# A nanobody against a NIPSNAP family protein from Nocardia

The target, a Nocardia NIPSNAP family protein, has this sequence: MITCVVEYVIDPAKIDTFERFGRRWMELVERHGGTHHGYFLPAEGASDKAMALFSFAGLGAYEQYRALFGVDPDFIEADRIRDESGCVLRYERTFMRPLLPGSG

The binder, a nanobody, starts from this sequence: EVQLVESGGGLVQPGGSLRLSCAASDYTFNVLVWGWYRQAPGKGREFVAAILGDSLTDYADSVKGRFTISRDNSKNTVYLQMNSLRAEDTAVYYCAADGARDPFKVYWGQGTQVTVSS

The predicted pose of the binder on its target:
């Protein structure tokens, strides 16, 4: 199992649009072979930092998910929400090995 | 814009071997995950192999033990060594790449034809 950790710098004035993007992306991950652990949004501290975590059973499952980028209409629409609004200023994705409760 | 260029396709007899290559045109683009895919006529594009970083690999069941993915980061290039080729391996092969700073975009090559035929 591998986990995608996406760290975002967002425009705080556009948090509502970022949340809409996040809700759509969570659904897409779950539909396409992943497990989404949630988006984590500003509460106290920096107003412009967010992160998302989601996992796949292996690299092959991740590849099947990413192969839909720019092709699947639902991914294209989610891309439009994020990109046309400018709600995300910068992001960086890392892969991590998960250690989750109840996992082996 | 990053461009991926595949090479190494061709016509080969069953049981033969080919080595595919794919290079990214922009040396400042650090590829994180390379993938190989293939598409046979009248079928959807299917996953073949992937490599993350230096050593984490995965393969489609249909190619395990016959195909090997590797990378040379100094050349920003991924390879697919294909051994024991079968007629059902006939397809256009595509490389795919992403990077850490663009996790929602995938770059695709133009494809290279592999034909396995007597």
């Amino acid at each position: 199992m591998i986990t995608c950790v996406v760290e975002y710098v967002i425009d705080p004035a556009k948090i509502d649009t970022f949340e809409r993007f996040g809700r759509r992306w969570m659904e897409l991950v779950e539909r396409h072979g992943g497990t989404h652990h949630g988006y984590f949004l500003p509460a106290e501290g920096a107003s412009d930092k967010a992160m998302a975590l989601f996992s796949f059973a292996g690299l092959g499952a991740y590849e099947q998910y990413r192969a839909l980028f720019g092709v699947d209409p639902d991914f294209i629409e989610a891309d439009r929400i994020r990109d046309e609004s400018g709600c995300v200023l910068r992001y960086e994705r890392t892969f991590m090995r998960p250690l989750l409760p109840g996992s082996g | 814009e990053v461009q991926l260029v595949e090479s190494g396709g061709g016509l080969v007899q069953p049981g033969g071997s080919l080595r595919l290559s794919c290079a990214a045109s922009d040396y400042t683009f650090n590829v994180l995950v390379w993938g190989w895919y293939r598409q046979a006529p009248g079928k959807g594009r299917e996953f073949v192999a992937a490599i993350l970083g230096d050593s984490l690999t995965d393969y489609a069941d249909s190619v395990k033990g016959r195909f090997t993915i590797s990378r040379d980061n100094s050349k920003n290039t991924v390879y697919l060594q294909m051994n024991s080729l079968r007629a059902e391996d006939t397809a256009v092969y595509y490389c795919a790449a992403d990077g850490a700073r663009d996790p929602f975009k995938v770059y695709w090559g133009q494809g290279t034809q592999v034909t396995v035929s007597s």

On the target, the site combines a helical stretch from L59 to A67 with strand residues including V6, Y91, R93 and F95, and extends to W25 and R82 in other helices. It thus mixes hydrophobic surface with charged groups, among them E63, R66 and R93. The binder meets it with all three CDR loops and part of its framework.

Every effect on binding described here comes from a calculation on modelled structures, and none has been measured. Each design is compared with the baseline, the best sequence so far. Numbering runs sequentially along each chain and follows no antibody scheme.

## 1. D98S + A100R

In the binder's CDR3, D98 forms salt bridges with target R66 and R93 and a hydrogen bond with Y62, while A100 pairs backbones with target R93. The change is predicted to be harmful. S98 hydrogen-bonds to target R66, and R100 reaches target E92, but the salt bridges are gone. Making the loop more positive probably suits these arginines poorly.

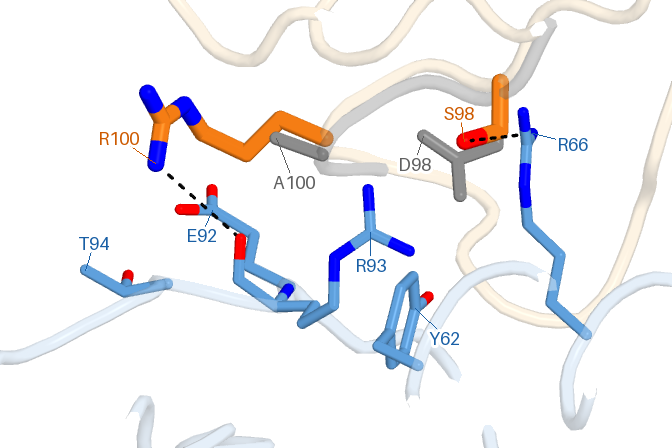
D98S + A100R near target Y62, R66, E92 and R93, with old side chains in gray, new ones in orange and target residues in blue. In every panel, a dashed line is a polar contact in that particular model; some don't hold up in repeat predictions, and the text doesn't count them.

## 2. V33M + F104Y

V33 in CDR1 touches target Y62, R66 and F95, and F104 in CDR3 sits among target V6, Y8, W25, R82 and Y91. The calculation disfavors the pair. M33 adds contact with target L59 and E63, while Y104 hydrogen-bonds to target Y8 but leaves V6. Hydrogen bonds elsewhere in CDR3 disappear, suggesting that the larger side chains unsettle the loop.

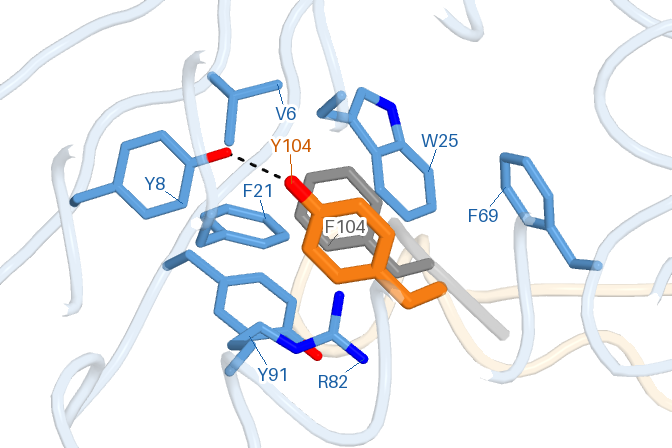
F104Y among target V6, Y8, W25, R82 and Y91.

## 3. G35W + G99P

G35 in CDR1 only grazes target E63 and R66, and the backbone of G99 in CDR3 hydrogen-bonds to target R93. This design is strongly disfavored by the calculation. No reliable pose emerges, so contacts cannot explain the result. Tryptophan may lack room, and proline restricts the backbone and removes its amide hydrogen.

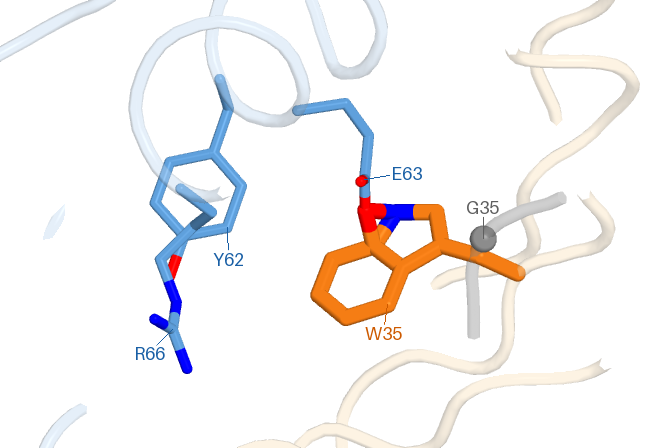
G35W beside target Y62, E63 and R66.

## 4. L32D + V33L

In CDR1, L32 rests on target F95, and V33 on target Y62, R66 and F95. The mutations are predicted to be helpful, and both enter the baseline. D32 forms a salt bridge with target R93. L33 trades target F95 for L59 and E63, keeping its backbone hydrogen bond to R66. Charge pairing and fuller coverage of the helix may both contribute.

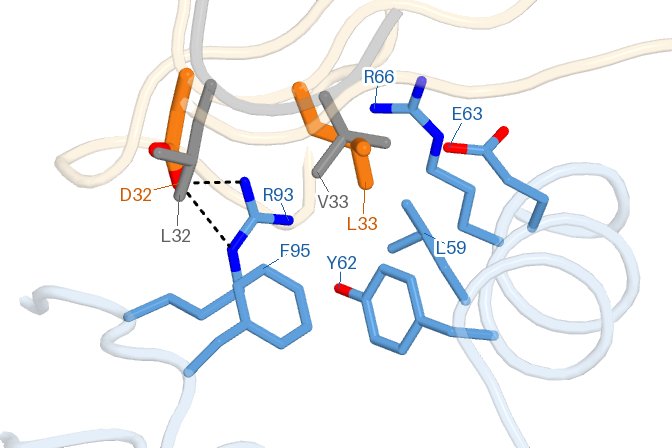
L32D + V33L with target L59, Y62, E63, R66, R93 and F95.

## 5. L52N + D98T

L52 in CDR2 lies against target L59 and F95, while D98 bridges target R66 and R93. The predicted effect is very harmful. N52 keeps the same neighbors but offers them a polar amide, and T98 hydrogen-bonds to target R66 without supplying a charge. Poorer hydrophobic matching and lost salt bridges are both plausible causes.

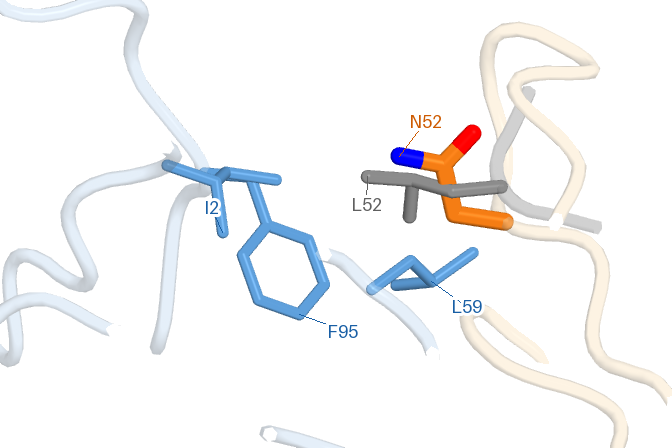
L52N near target I2, L59 and F95.

## 6. D58Y + R101F

D58 in CDR2 hydrogen-bonds to the backbone of target L59 and G60, and R101 in CDR3 just brushes target Y91 and E92. The calculation disfavors this design. F101 settles against target E92, while Y58 keeps its neighbors but loses the hydrogen bonds. Aspartate probably caps the start of the target helix, where backbone amides need an acceptor.

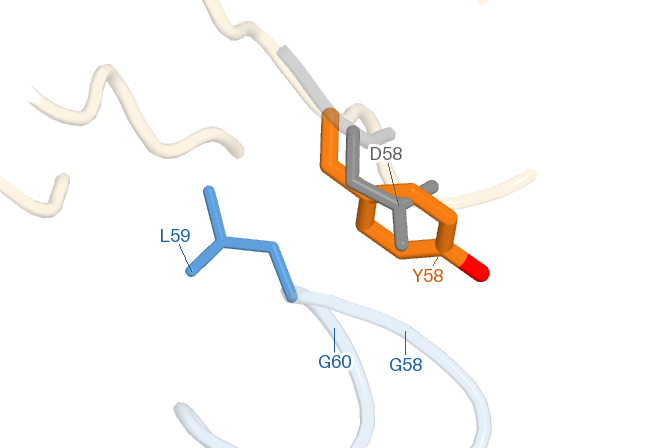
D58Y beside target G58, L59 and G60.

## 7. D58G + F104W

D58 engages the start of the target helix, and F104 now contacts target W25, F69, R82 and Y91. Replacing them is predicted to be harmful. W104 retains those partners and adds target V6, whereas G58 hardly reaches the target. The missing cap is a likely cost, although the larger ring is not tested alone.

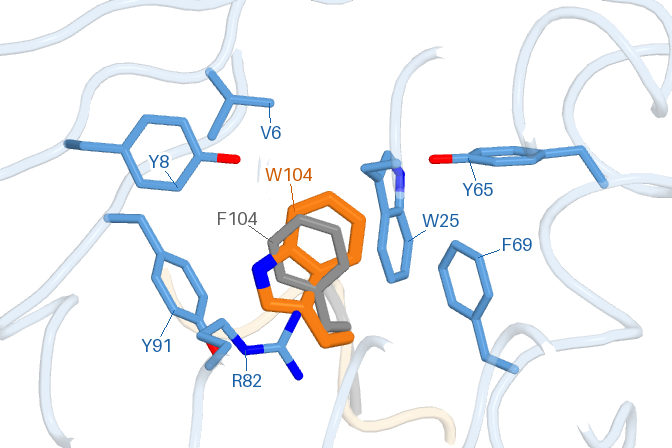
F104W among target V6, W25, F69, R82 and Y91.

## 8. S55T + A100S

S55 in CDR2 has no lasting target contact, and A100 pairs with the backbone of target R93. The pair is predicted to be harmless but brings no clear gain, so the baseline stays. T55 remains uninvolved and S100 keeps the backbone bond, which plausibly explains the lack of change.

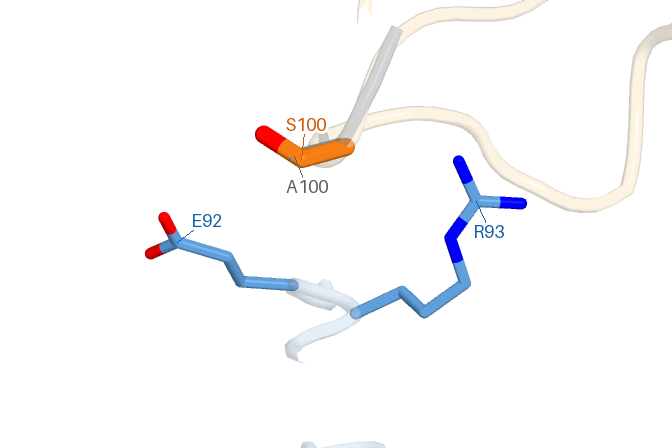
A100S next to target E92 and R93.

## 9. D98I + A100L

D98 balances the charges of target R66 and R93, close to the backbone bond made by binder A100. The calculation strongly disfavors these mutations. The complex cannot be modelled with confidence, leaving the new contacts unknown. A hydrocarbon between arginines would be a poor replacement for a carboxylate, consistent with designs 1 and 5.

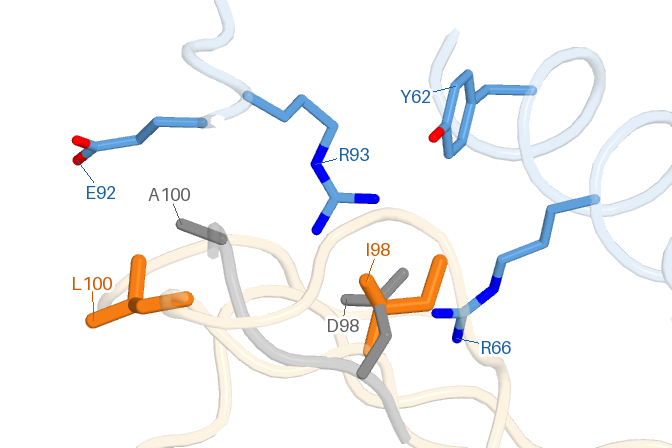
D98I + A100L laid onto the earlier design's pose, near target Y62, R66, E92 and R93.

## 10. L33I + A96V

L33 covers target L59, Y62, E63 and R66, while A96 in CDR3 scarcely meets target R66. The calculation shows no real preference, and the baseline is retained. I33 exchanges target E63 for R93 and F95, and V96 stays marginal. Position 33 appears to allow different ways of seating an aliphatic side chain.

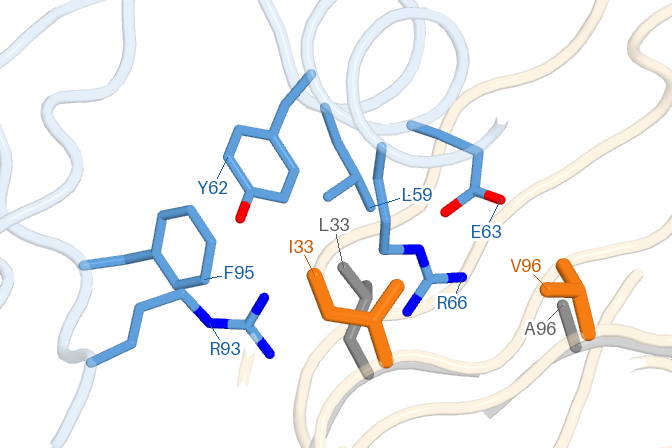
L33I + A96V with target L59, Y62, E63, R66, R93 and F95.

## 11. L33P + F104D

L33 lies along the target helix, and F104 occupies the pocket lined by target W25, F69, R82 and Y91. This combination is predicted to be harmful. D104 gains a salt bridge to target R82 but leaves W25 and F69 and approaches the like-charged D79. P33 covers less of the helix, and binder D32 loses its salt bridge. The new ion pair apparently cannot repay these losses.

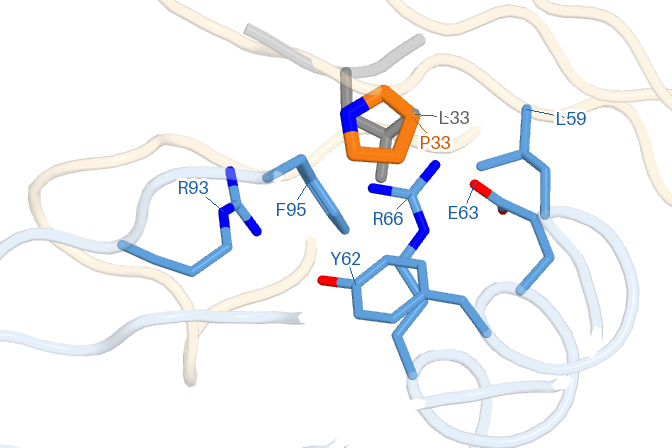
L33P near target L59, Y62, E63, R66 and F95.

## 12. D58Q + F104K

D58 bonds to the backbone of target L59 and G60, and F104 sits in the target's aromatic pocket. The design is heavily disfavored by the calculation. Q58 preserves the hydrogen bonds, though without a negative charge. K104 loses target Y91 and brings a positive charge close to R82. Repulsion in a largely hydrophobic pocket is a likely penalty, perhaps compounded by a weaker cap.

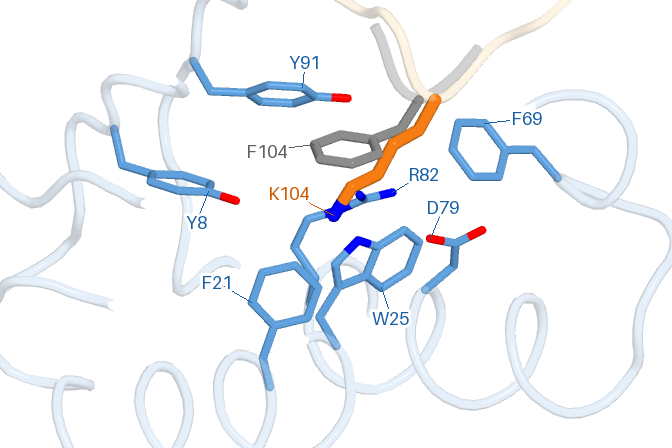
K104, from F104K, among target W25, F69, D79, R82 and Y91.

## 13. R101Y + D102L

In CDR3, R101 skims target Y91 and E92, and D102 hydrogen-bonds to target Y91. The calculation disfavors the change. Y101 leans on target E92, but L102 cannot make the side-chain hydrogen bond and nearly loses contact. That loss may outweigh the added packing.

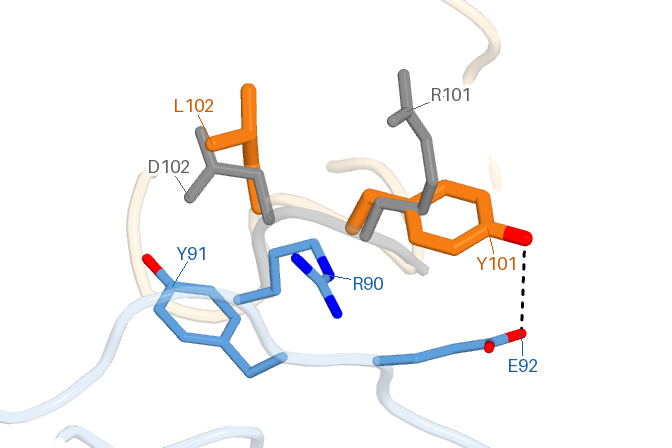
R101Y + D102L beside target R90, Y91 and E92.

## 14. G99S + A100S

G99 is now in only faint contact with target R93, whose backbone pairs with binder A100. The calculation favors this design, which becomes the baseline. S100 keeps the pairing and adds hydrogen bonding and packing with target R93, although binder D32 loses its salt bridge. Since A100S brings no gain in design 8, S99, itself hardly in contact, may help by shaping the loop so that S100 can engage.

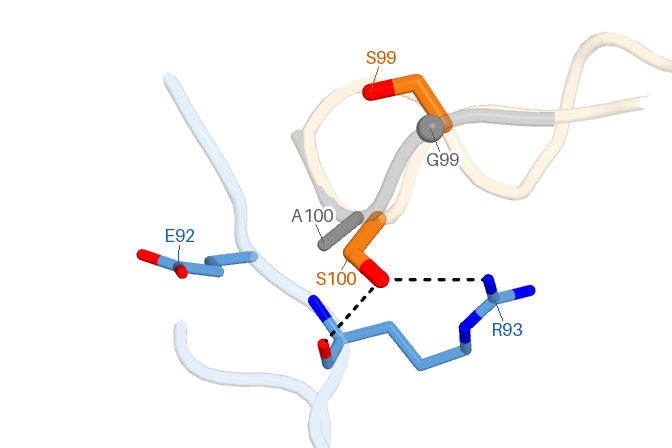
G99S + A100S next to target E92 and R93.

## 15. S100Q + D102Y

S100 hydrogen-bonds to target R93, and D102 to target Y91. Changing both is predicted to be very harmful. Q100 keeps the backbone pairing and packing but loses the additional bonds, while Y102 hardly meets target Y91. The salt bridge from binder D32 returns without rescuing the design. Short polar side chains seem to fit this strand better.

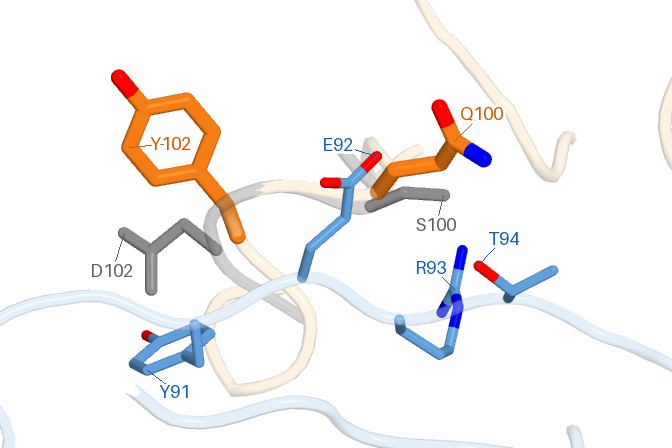
S100Q + D102Y along target Y91, E92, R93 and T94.

## 16. I51V + V106Q

I51 in CDR2 lies at the fringe of target L59, and V106 in CDR3 presses against target R66 and F69. The calculation strongly disfavors the pair. V51 remains peripheral, and Q106 loses target F69. A polar amide may suit that ring poorly, but so small a contact change does not fully explain so large an effect.

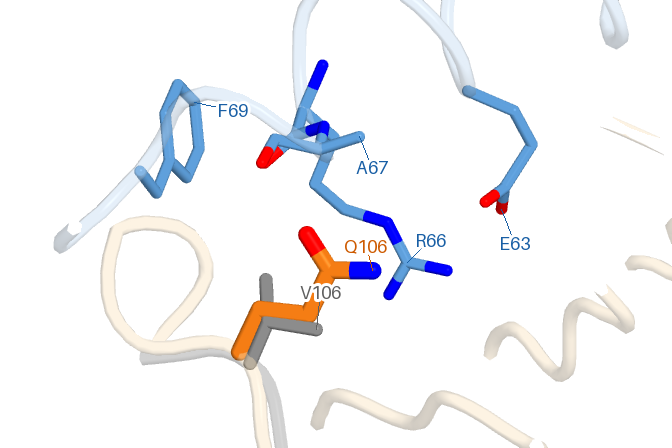
V106Q near target E63, R66, A67 and F69.

## 17. L56A + P103F

L56 in CDR2 makes little contact with target L59, while P103 in CDR3 rests on target Y91 and R93. These mutations are predicted to be helpful and are carried into the baseline. F103 keeps both partners and extends to target V6, while A56 stays peripheral. Added hydrophobic coverage of the sheet is the likeliest reason, though neither mutation is tested alone.

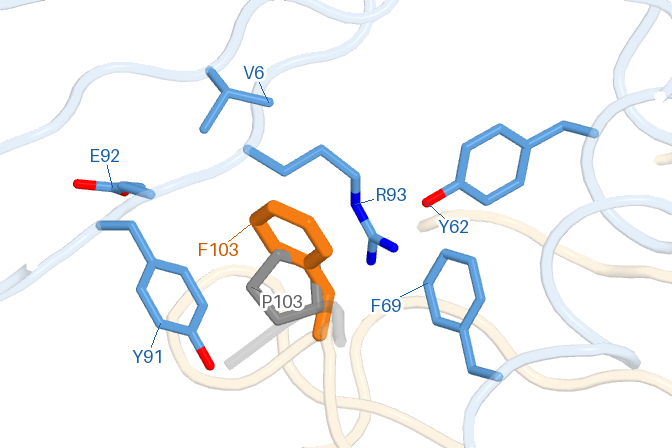
P103F with target V6, Y91 and R93.

## 18. D58F + R101H

D58 touches target L59 and bonds to the G60 backbone, and binder R101 now forms a salt bridge with target E92. The predicted effect is harmful. F58 keeps only the contact with target L59, and H101 loses the salt bridge. As in design 6, an aromatic ring seems a poor substitute for the helix cap.

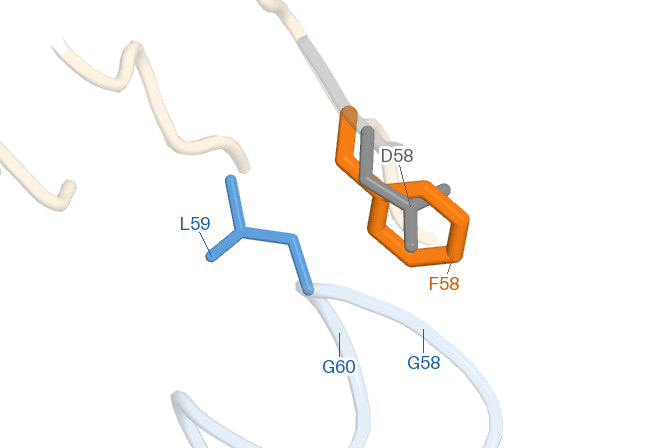
D58F beside target G58, L59 and G60.

## 19. R101E + D102N

R101 pairs with target E92, and D102 hydrogen-bonds to target Y91. The change is predicted to be harmless, with no clear gain, and is not kept. N102 preserves the hydrogen bond. E101 faces a like charge in target E92, while binder D32 regains its salt bridge to target R93. Either the ion pair at position 101 matters little, or its loss is offset.

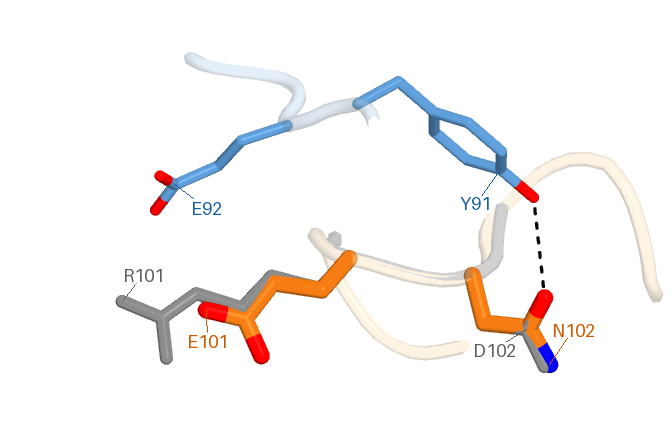
R101E + D102N next to target Y91 and E92.

## What the target wants from a binder

The best overall is design 17, which carries L32D + V33L + L56A + G99S + A100S + P103F. The calculation strongly favors it over the start and models its interface with confidence.

Its sequence is: EVQLVESGGGLVQPGGSLRLSCAASDYTFNVDLWGWYRQAPGKGREFVAAILGDSATDYADSVKGRFTISRDNSKNTVYLQMNSLRAEDTAVYYCAADSSRDFFKVYWGQGTQVTVSS

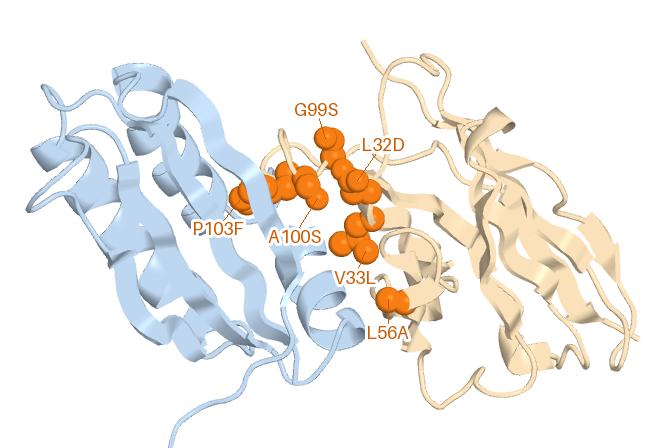
The whole final complex, with the target pale blue, the binder pale orange and side chains that differ from the start as orange spheres.

Because the mutations come in pairs, preferences at single positions remain inferences. Among polar contacts, the predictions favor aspartate at binder position 98, between target R66 and R93, and at position 58, against the start of the helix. Along the target strand they favor serines together at 99 and 100, and a short hydrogen-bonding residue, aspartate or asparagine, at 102. The salt bridges from binder D32 and R101 come and go and appear less essential.

For packing, the predictions favor leucine or isoleucine at binder position 33, phenylalanine at 103 over the sheet, and phenylalanine at 104, which ends up among target F21, W25, R82 and Y91. They also support keeping binder L52 and V106 hydrophobic. Framework residues Y37, F47 and W108 contact the target helix, but alternatives there are untested.

The disfavored designs indicate what to avoid in the binder: removing the carboxylate at 58 or 98, putting a charge at 104, placing bulky residues at 100 and 102, and combining tryptophan at 35 with proline at 99.